# Antibody Fv variants against a bacterial DUF3303 protein

The target was a bacterial DUF3303 domain-containing protein.

Target sequence: MPHYHITFTHSLENCMGVPNPDKEAMELWKQIEPNASDNNVKIEFFKMNPTEHKIFMLLEAEDYLDIEKTIGQCKKTGVFSITPVIDWSVGSKLNEE

Starting Fv: VH: QVQLQESGPGLVKPSETLSLTCTVSGFIVGEHSWHWVRQAPGKGLEWLGVIWTMGITKYNTPFTSRLTISVDTSKNQFSLKLSSVTAADTAVYYCARADDGALDHWGQGTLVTVSS VL: EIVLTQSPDFQSVTPKEKVTITCRASQSVRRRLHWYQQKPDQSPKLLIKHATELQSGIPSRFSGSGSGTDFTLTINSLEAEDAATYYCQQTVSSQKTFGQGTKLEIK

All structures and effects on binding were computed, not measured. Residues are numbered sequentially along each chain, not by an antibody scheme.

In the starting model, heavy-chain CDR-H2 lay along a target helix. Heavy-chain W52 rested on target E33 and P34, M54 on target K30 and F46, and I56 on target K30 and P34. Heavy-chain T53 and the M54 backbone hydrogen-bonded to target E33, while heavy-chain D100 lay against target K42. Light-chain R30 formed a salt bridge with target D66, and light-chain R32, S94 and K96 hydrogen-bonded to target N40, D38 and S37, respectively.

## 1. Heavy-chain M54D and I56H, light-chain V92H

This mutant was predicted to bind less avidly than its parent, the starting design. It could not be placed reliably, so its contacts were unknown. An aspartate at heavy-chain 54 may have sacrificed nonpolar packing and repelled target E33, but the mutations were not separated.

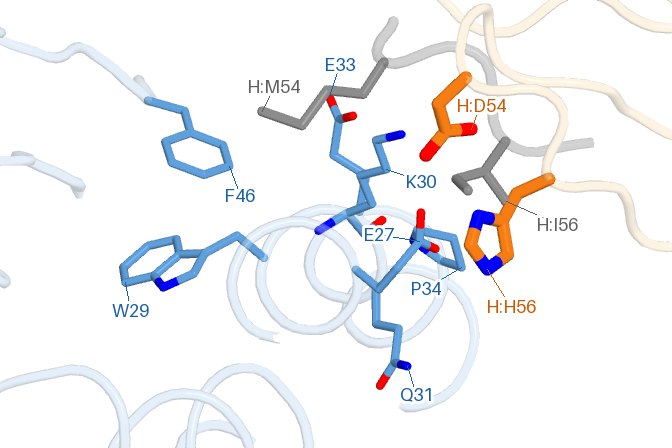
Heavy-chain M54D and I56H, with old side chains gray, new ones orange and target residues, including K30, E33, P34 and F46, blue. Each close-up shows one of several predicted models, with close polar atoms joined by dashes; a bond that most other predictions lack is treated as absent in the text.

## 2. Heavy-chain I56L and D100L, light-chain V92K

If tested, this combination should come out behind the parent. Heavy-chain I56 and D100 had packed against the target, whereas light-chain V92 had only grazed target S37 and D38. No dependable geometry emerged to show which change mattered.

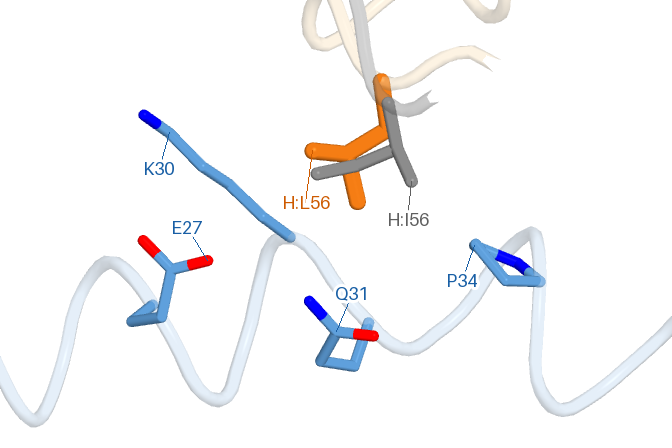
Heavy-chain I56L beside target K30, Q31 and P34.

## 3. Heavy-chain W52Y and A98R

Modeling suggested that, with these mutations, the Fv lost affinity. Heavy-chain W52 had covered target E33 and P34, while heavy-chain A98 had made no consistent contact. A smaller ring or a poorly accommodated arginine could have been responsible, but the mutant's position was uncertain.

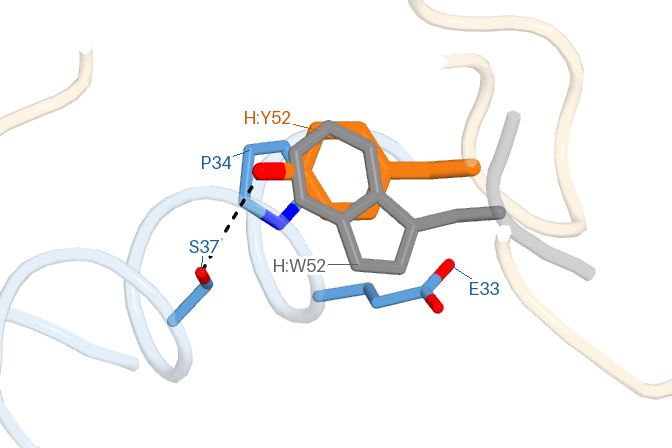
Heavy-chain W52Y with target E33, P34 and S37.

## 4. Heavy-chain I56T and G101Q

This mutant was expected to bind more avidly than the parent. Threonine kept the packing against target P34 and added a hydrogen bond to the target K30 backbone. Branched like isoleucine but carrying a hydroxyl, it plausibly suited this partly polar patch, although its effect was not isolated.

The new glutamine only brushed target S37. Elsewhere, heavy-chain M54 gained contact with target W29, and light-chain R30 lost its salt bridge to target D66. Both mutations were carried forward.

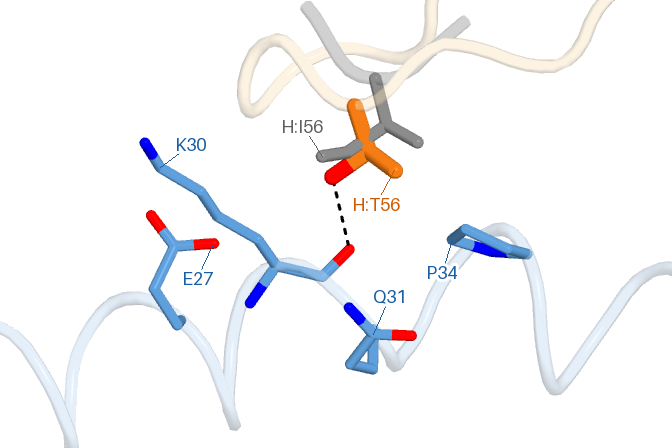
Heavy-chain I56T near target K30, Q31 and P34.

## 5. Heavy-chain D100E

In a test, D100E would be expected to trail the new parent. The longer side chain still lay against target K42 and now formed a salt bridge with it. The contacts therefore did not explain the result: an extra charge pair did not guarantee a better design.

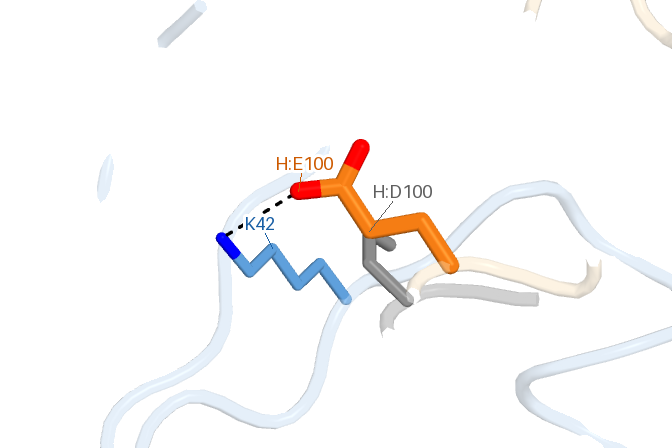
Heavy-chain D100E beside target K42.

## 6. Heavy-chain T53N and D100G

Modeling indicated a large loss of affinity with this pair. Threonine had bonded to target E33 through both backbone and hydroxyl, and aspartate had leaned on target K42. Asparagine may have fitted the first site poorly, and glycine left no side chain for the second, but no trustworthy complex was available to check this.

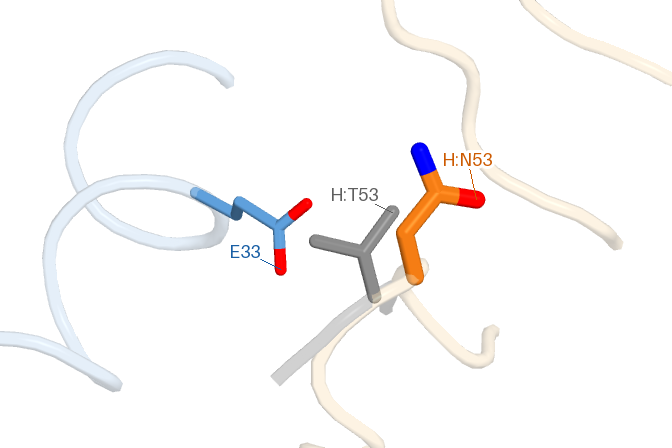
Heavy-chain T53N with target E33.

## 7. Heavy-chain T56N, light-chain R32K

This mutant was predicted to bind far less avidly than the parent. Both replaced residues had made hydrogen bonds, threonine to the target K30 backbone and arginine to target N40. The replacements were also polar, so shape or reach may have mattered, although the binding mode was unresolved.

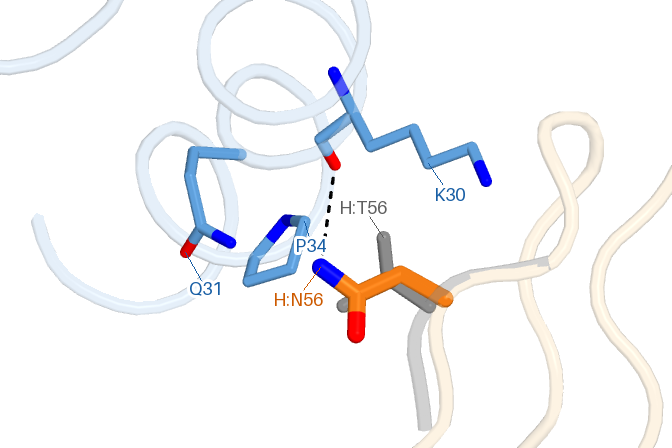
Heavy-chain T56N alongside target K30, Q31 and P34.

## 8. Heavy-chain T53Y

If tested, T53Y should fall behind the parent. The mutant could not be positioned with confidence. Tyrosine carries its hydroxyl at the far end of a bulky ring, so it probably could not reproduce threonine's close hydrogen bonding to target E33.

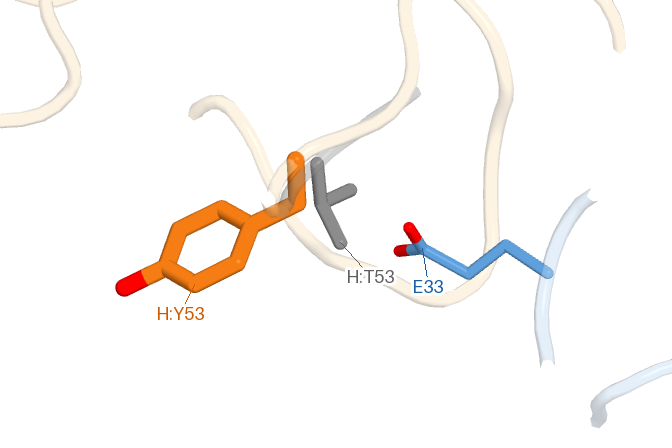
Heavy-chain T53Y next to target E33.

## 9. Heavy-chain W52L, light-chain R30N

The calculations suggested that affinity fell sharply with these mutations. Light-chain R30 had only skimmed target N40 in this parent, whereas heavy-chain W52 had spread across target E33 and P34. Losing the broad ring seemed the likelier cause, but the changes came together and gave no reliable structure.

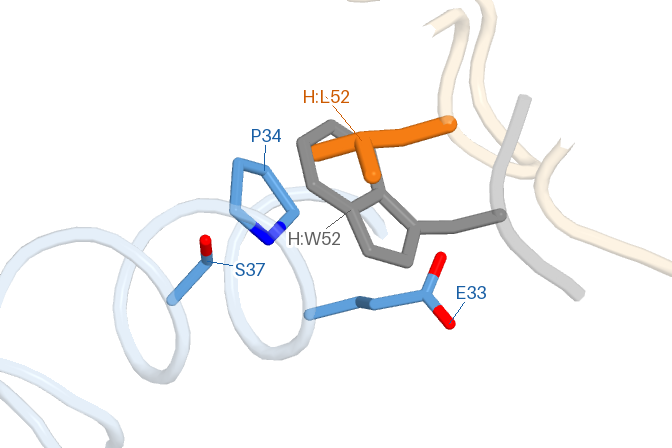
Heavy-chain W52L with target E33, P34 and S37.

## 10. Light-chain S94K

The S94K mutant was expected to bind about as well as the parent. Serine and lysine alike made only marginal contact with target D38. Heavy-chain Q101 gained a hydrogen bond to target S37 and light-chain R30 regained its bridge to target D66, while heavy-chain M54 lost contact with target F46. The parent was retained.

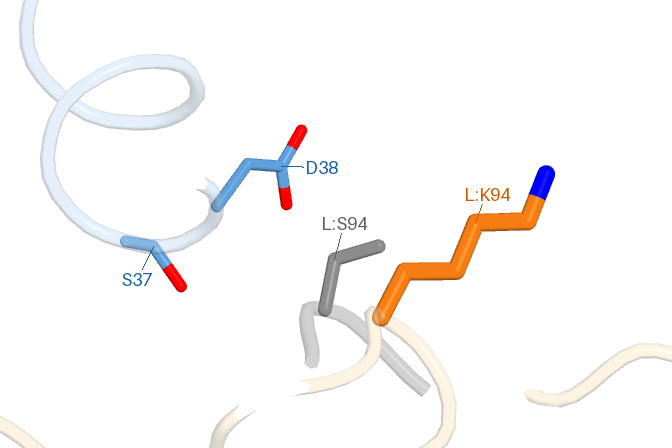
Light-chain S94K near target S37 and D38.

## 11. Heavy-chain K58R

If tested, K58R should come out ahead of the parent. Lysine had scarcely reached target D38, but arginine formed a salt bridge with it. Because the charge was unchanged, the benefit probably came from the longer reach and broader hydrogen-bonding edge of the guanidinium group. K58R joined the parent.

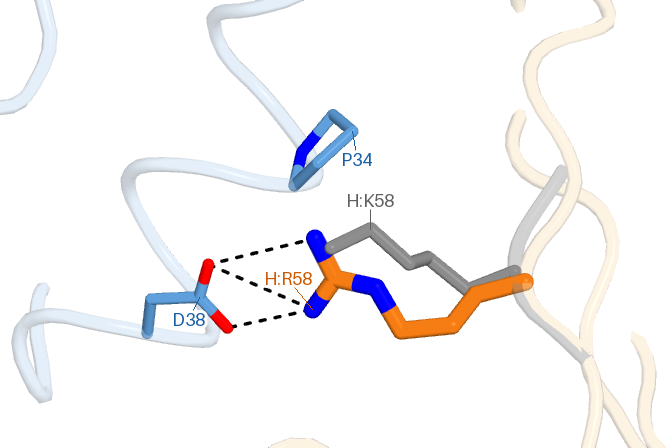
Heavy-chain K58R with target P34 and D38.

## 12. Light-chain R32S, V92S and S94K

Modeling suggested that, with these mutations, the Fv gained affinity. Light-chain S32 gave up arginine's hydrogen bonds to target N40, and light-chain S92 and K94 only grazed target D38.

The new contacts arose elsewhere. Heavy-chain Q101 hydrogen-bonded to target N40, and light-chain R30 and K96 formed salt bridges with target D63 and D38, respectively. The smaller serines may have let neighboring residues settle closer, but no single mutation could be credited. All three were kept.

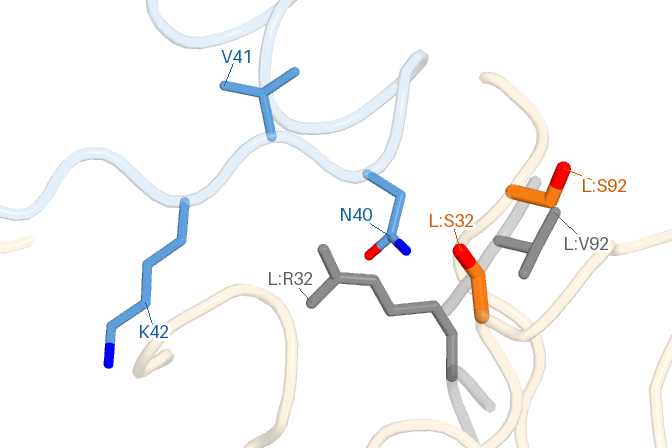
Light-chain R32S and V92S with target N40, V41 and K42.

## 13. Heavy-chain T53S

The T53S mutant was predicted to bind less avidly than the parent. Serine preserved the hydrogen bonds to target E33 but lost the packing against it. Light-chain R30 also lost its bridge to target D63, and light-chain K96 its bonds to target S37 and D38. Threonine's methyl group may thus have helped seat the whole Fv.

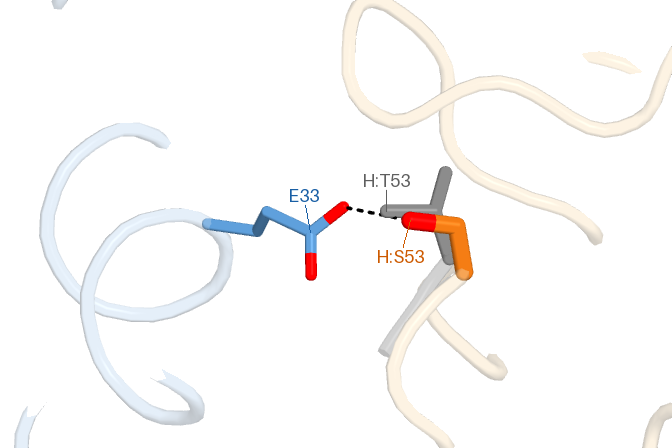
Heavy-chain T53S beside target E33.

## 14. Heavy-chain W52Y, M54W and Q101A

In a test, this mutant should finish far behind the parent. Tyrosine still rested on target E33 and P34. Heavy-chain W54 spread over target W29, K30, I32 and F46 but lacked methionine's backbone hydrogen bond to target E33. Alanine lost glutamine's packing against target S37 and its bond to N40. Wider nonpolar contact apparently did not offset these losses, though the individual effects were unknown.

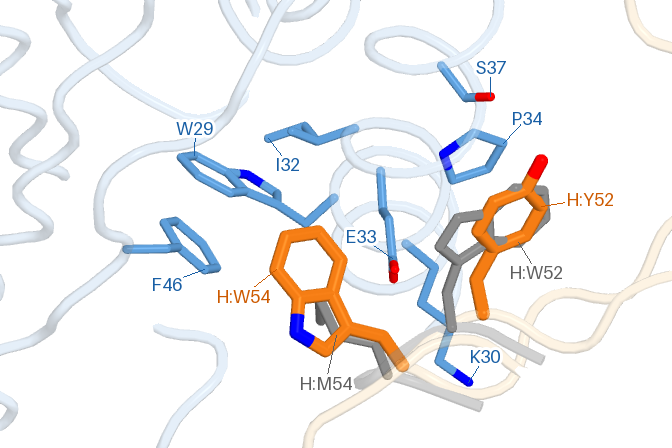
Heavy-chain M54W and W52Y among target W29, K30, I32, E33, P34 and F46.

## 15. Heavy-chain Q101S, light-chain R30G

Modeling suggested that, with this pair, the Fv roughly retained its affinity. Serine lost the hydrogen bond to target N40, and glycine abolished the salt bridges to target E62, D63 and D66. The contacts did not account for this tolerance, although exposed charge pairs often contribute little. Neither mutation was kept.

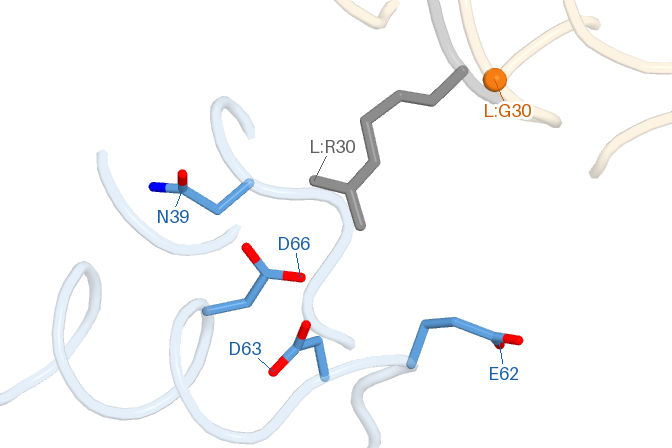
Light-chain R30G with target E62, D63 and D66.

## The final design and what the target favors

The best design was mutant 12, carrying heavy-chain I56T, K58R and G101Q and light-chain R32S, V92S and S94K. It was predicted to bind far better than the start, and its interface was modeled with moderate confidence.

Final Fv: VH: QVQLQESGPGLVKPSETLSLTCTVSGFIVGEHSWHWVRQAPGKGLEWLGVIWTMGTTRYNTPFTSRLTISVDTSKNQFSLKLSSVTAADTAVYYCARADDQALDHWGQGTLVTVSS VL: EIVLTQSPDFQSVTPKEKVTITCRASQSVRRSLHWYQQKPDQSPKLLIKHATELQSGIPSRFSGSGSGTDFTLTINSLEAEDAATYYCQQTSSKQKTFGQGTKLEIK

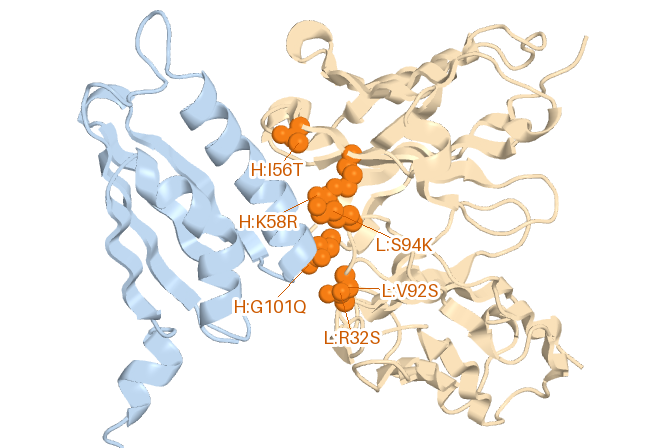
The final complex, with the target pale blue, the Fv pale orange and side chains that differ from the start as orange spheres.

The predictions favored an interface built on heavy-chain CDR-H2, set against the target's helical surface from W29 to D38. Single mutations gave the clearest preferences: a small, branched hydroxyl side chain, threonine, at heavy-chain 53 for target E33; arginine at heavy-chain 58 for target D38; and aspartate over glutamate at heavy-chain 100 beside target K42.

Combined mutations pointed less firmly to tryptophan at heavy-chain 52 over target E33 and P34, flexible methionine at heavy-chain 54 against target W29 and K30, threonine at heavy-chain 56 for the target K30 backbone, and small residues at light-chain 32 and 92. Light-chain K96 engaged target S37 and D38 but was never varied. Heavy-chain Q101 and light-chain R30 appeared replaceable, at least together.

The predictions argued against enlarging or trimming heavy-chain T53, and against the combinations that shrank heavy-chain W52 or made heavy-chain 54 acidic or bulky. Preserving the fit around target E33 and P34 appeared to matter more than accumulating salt bridges.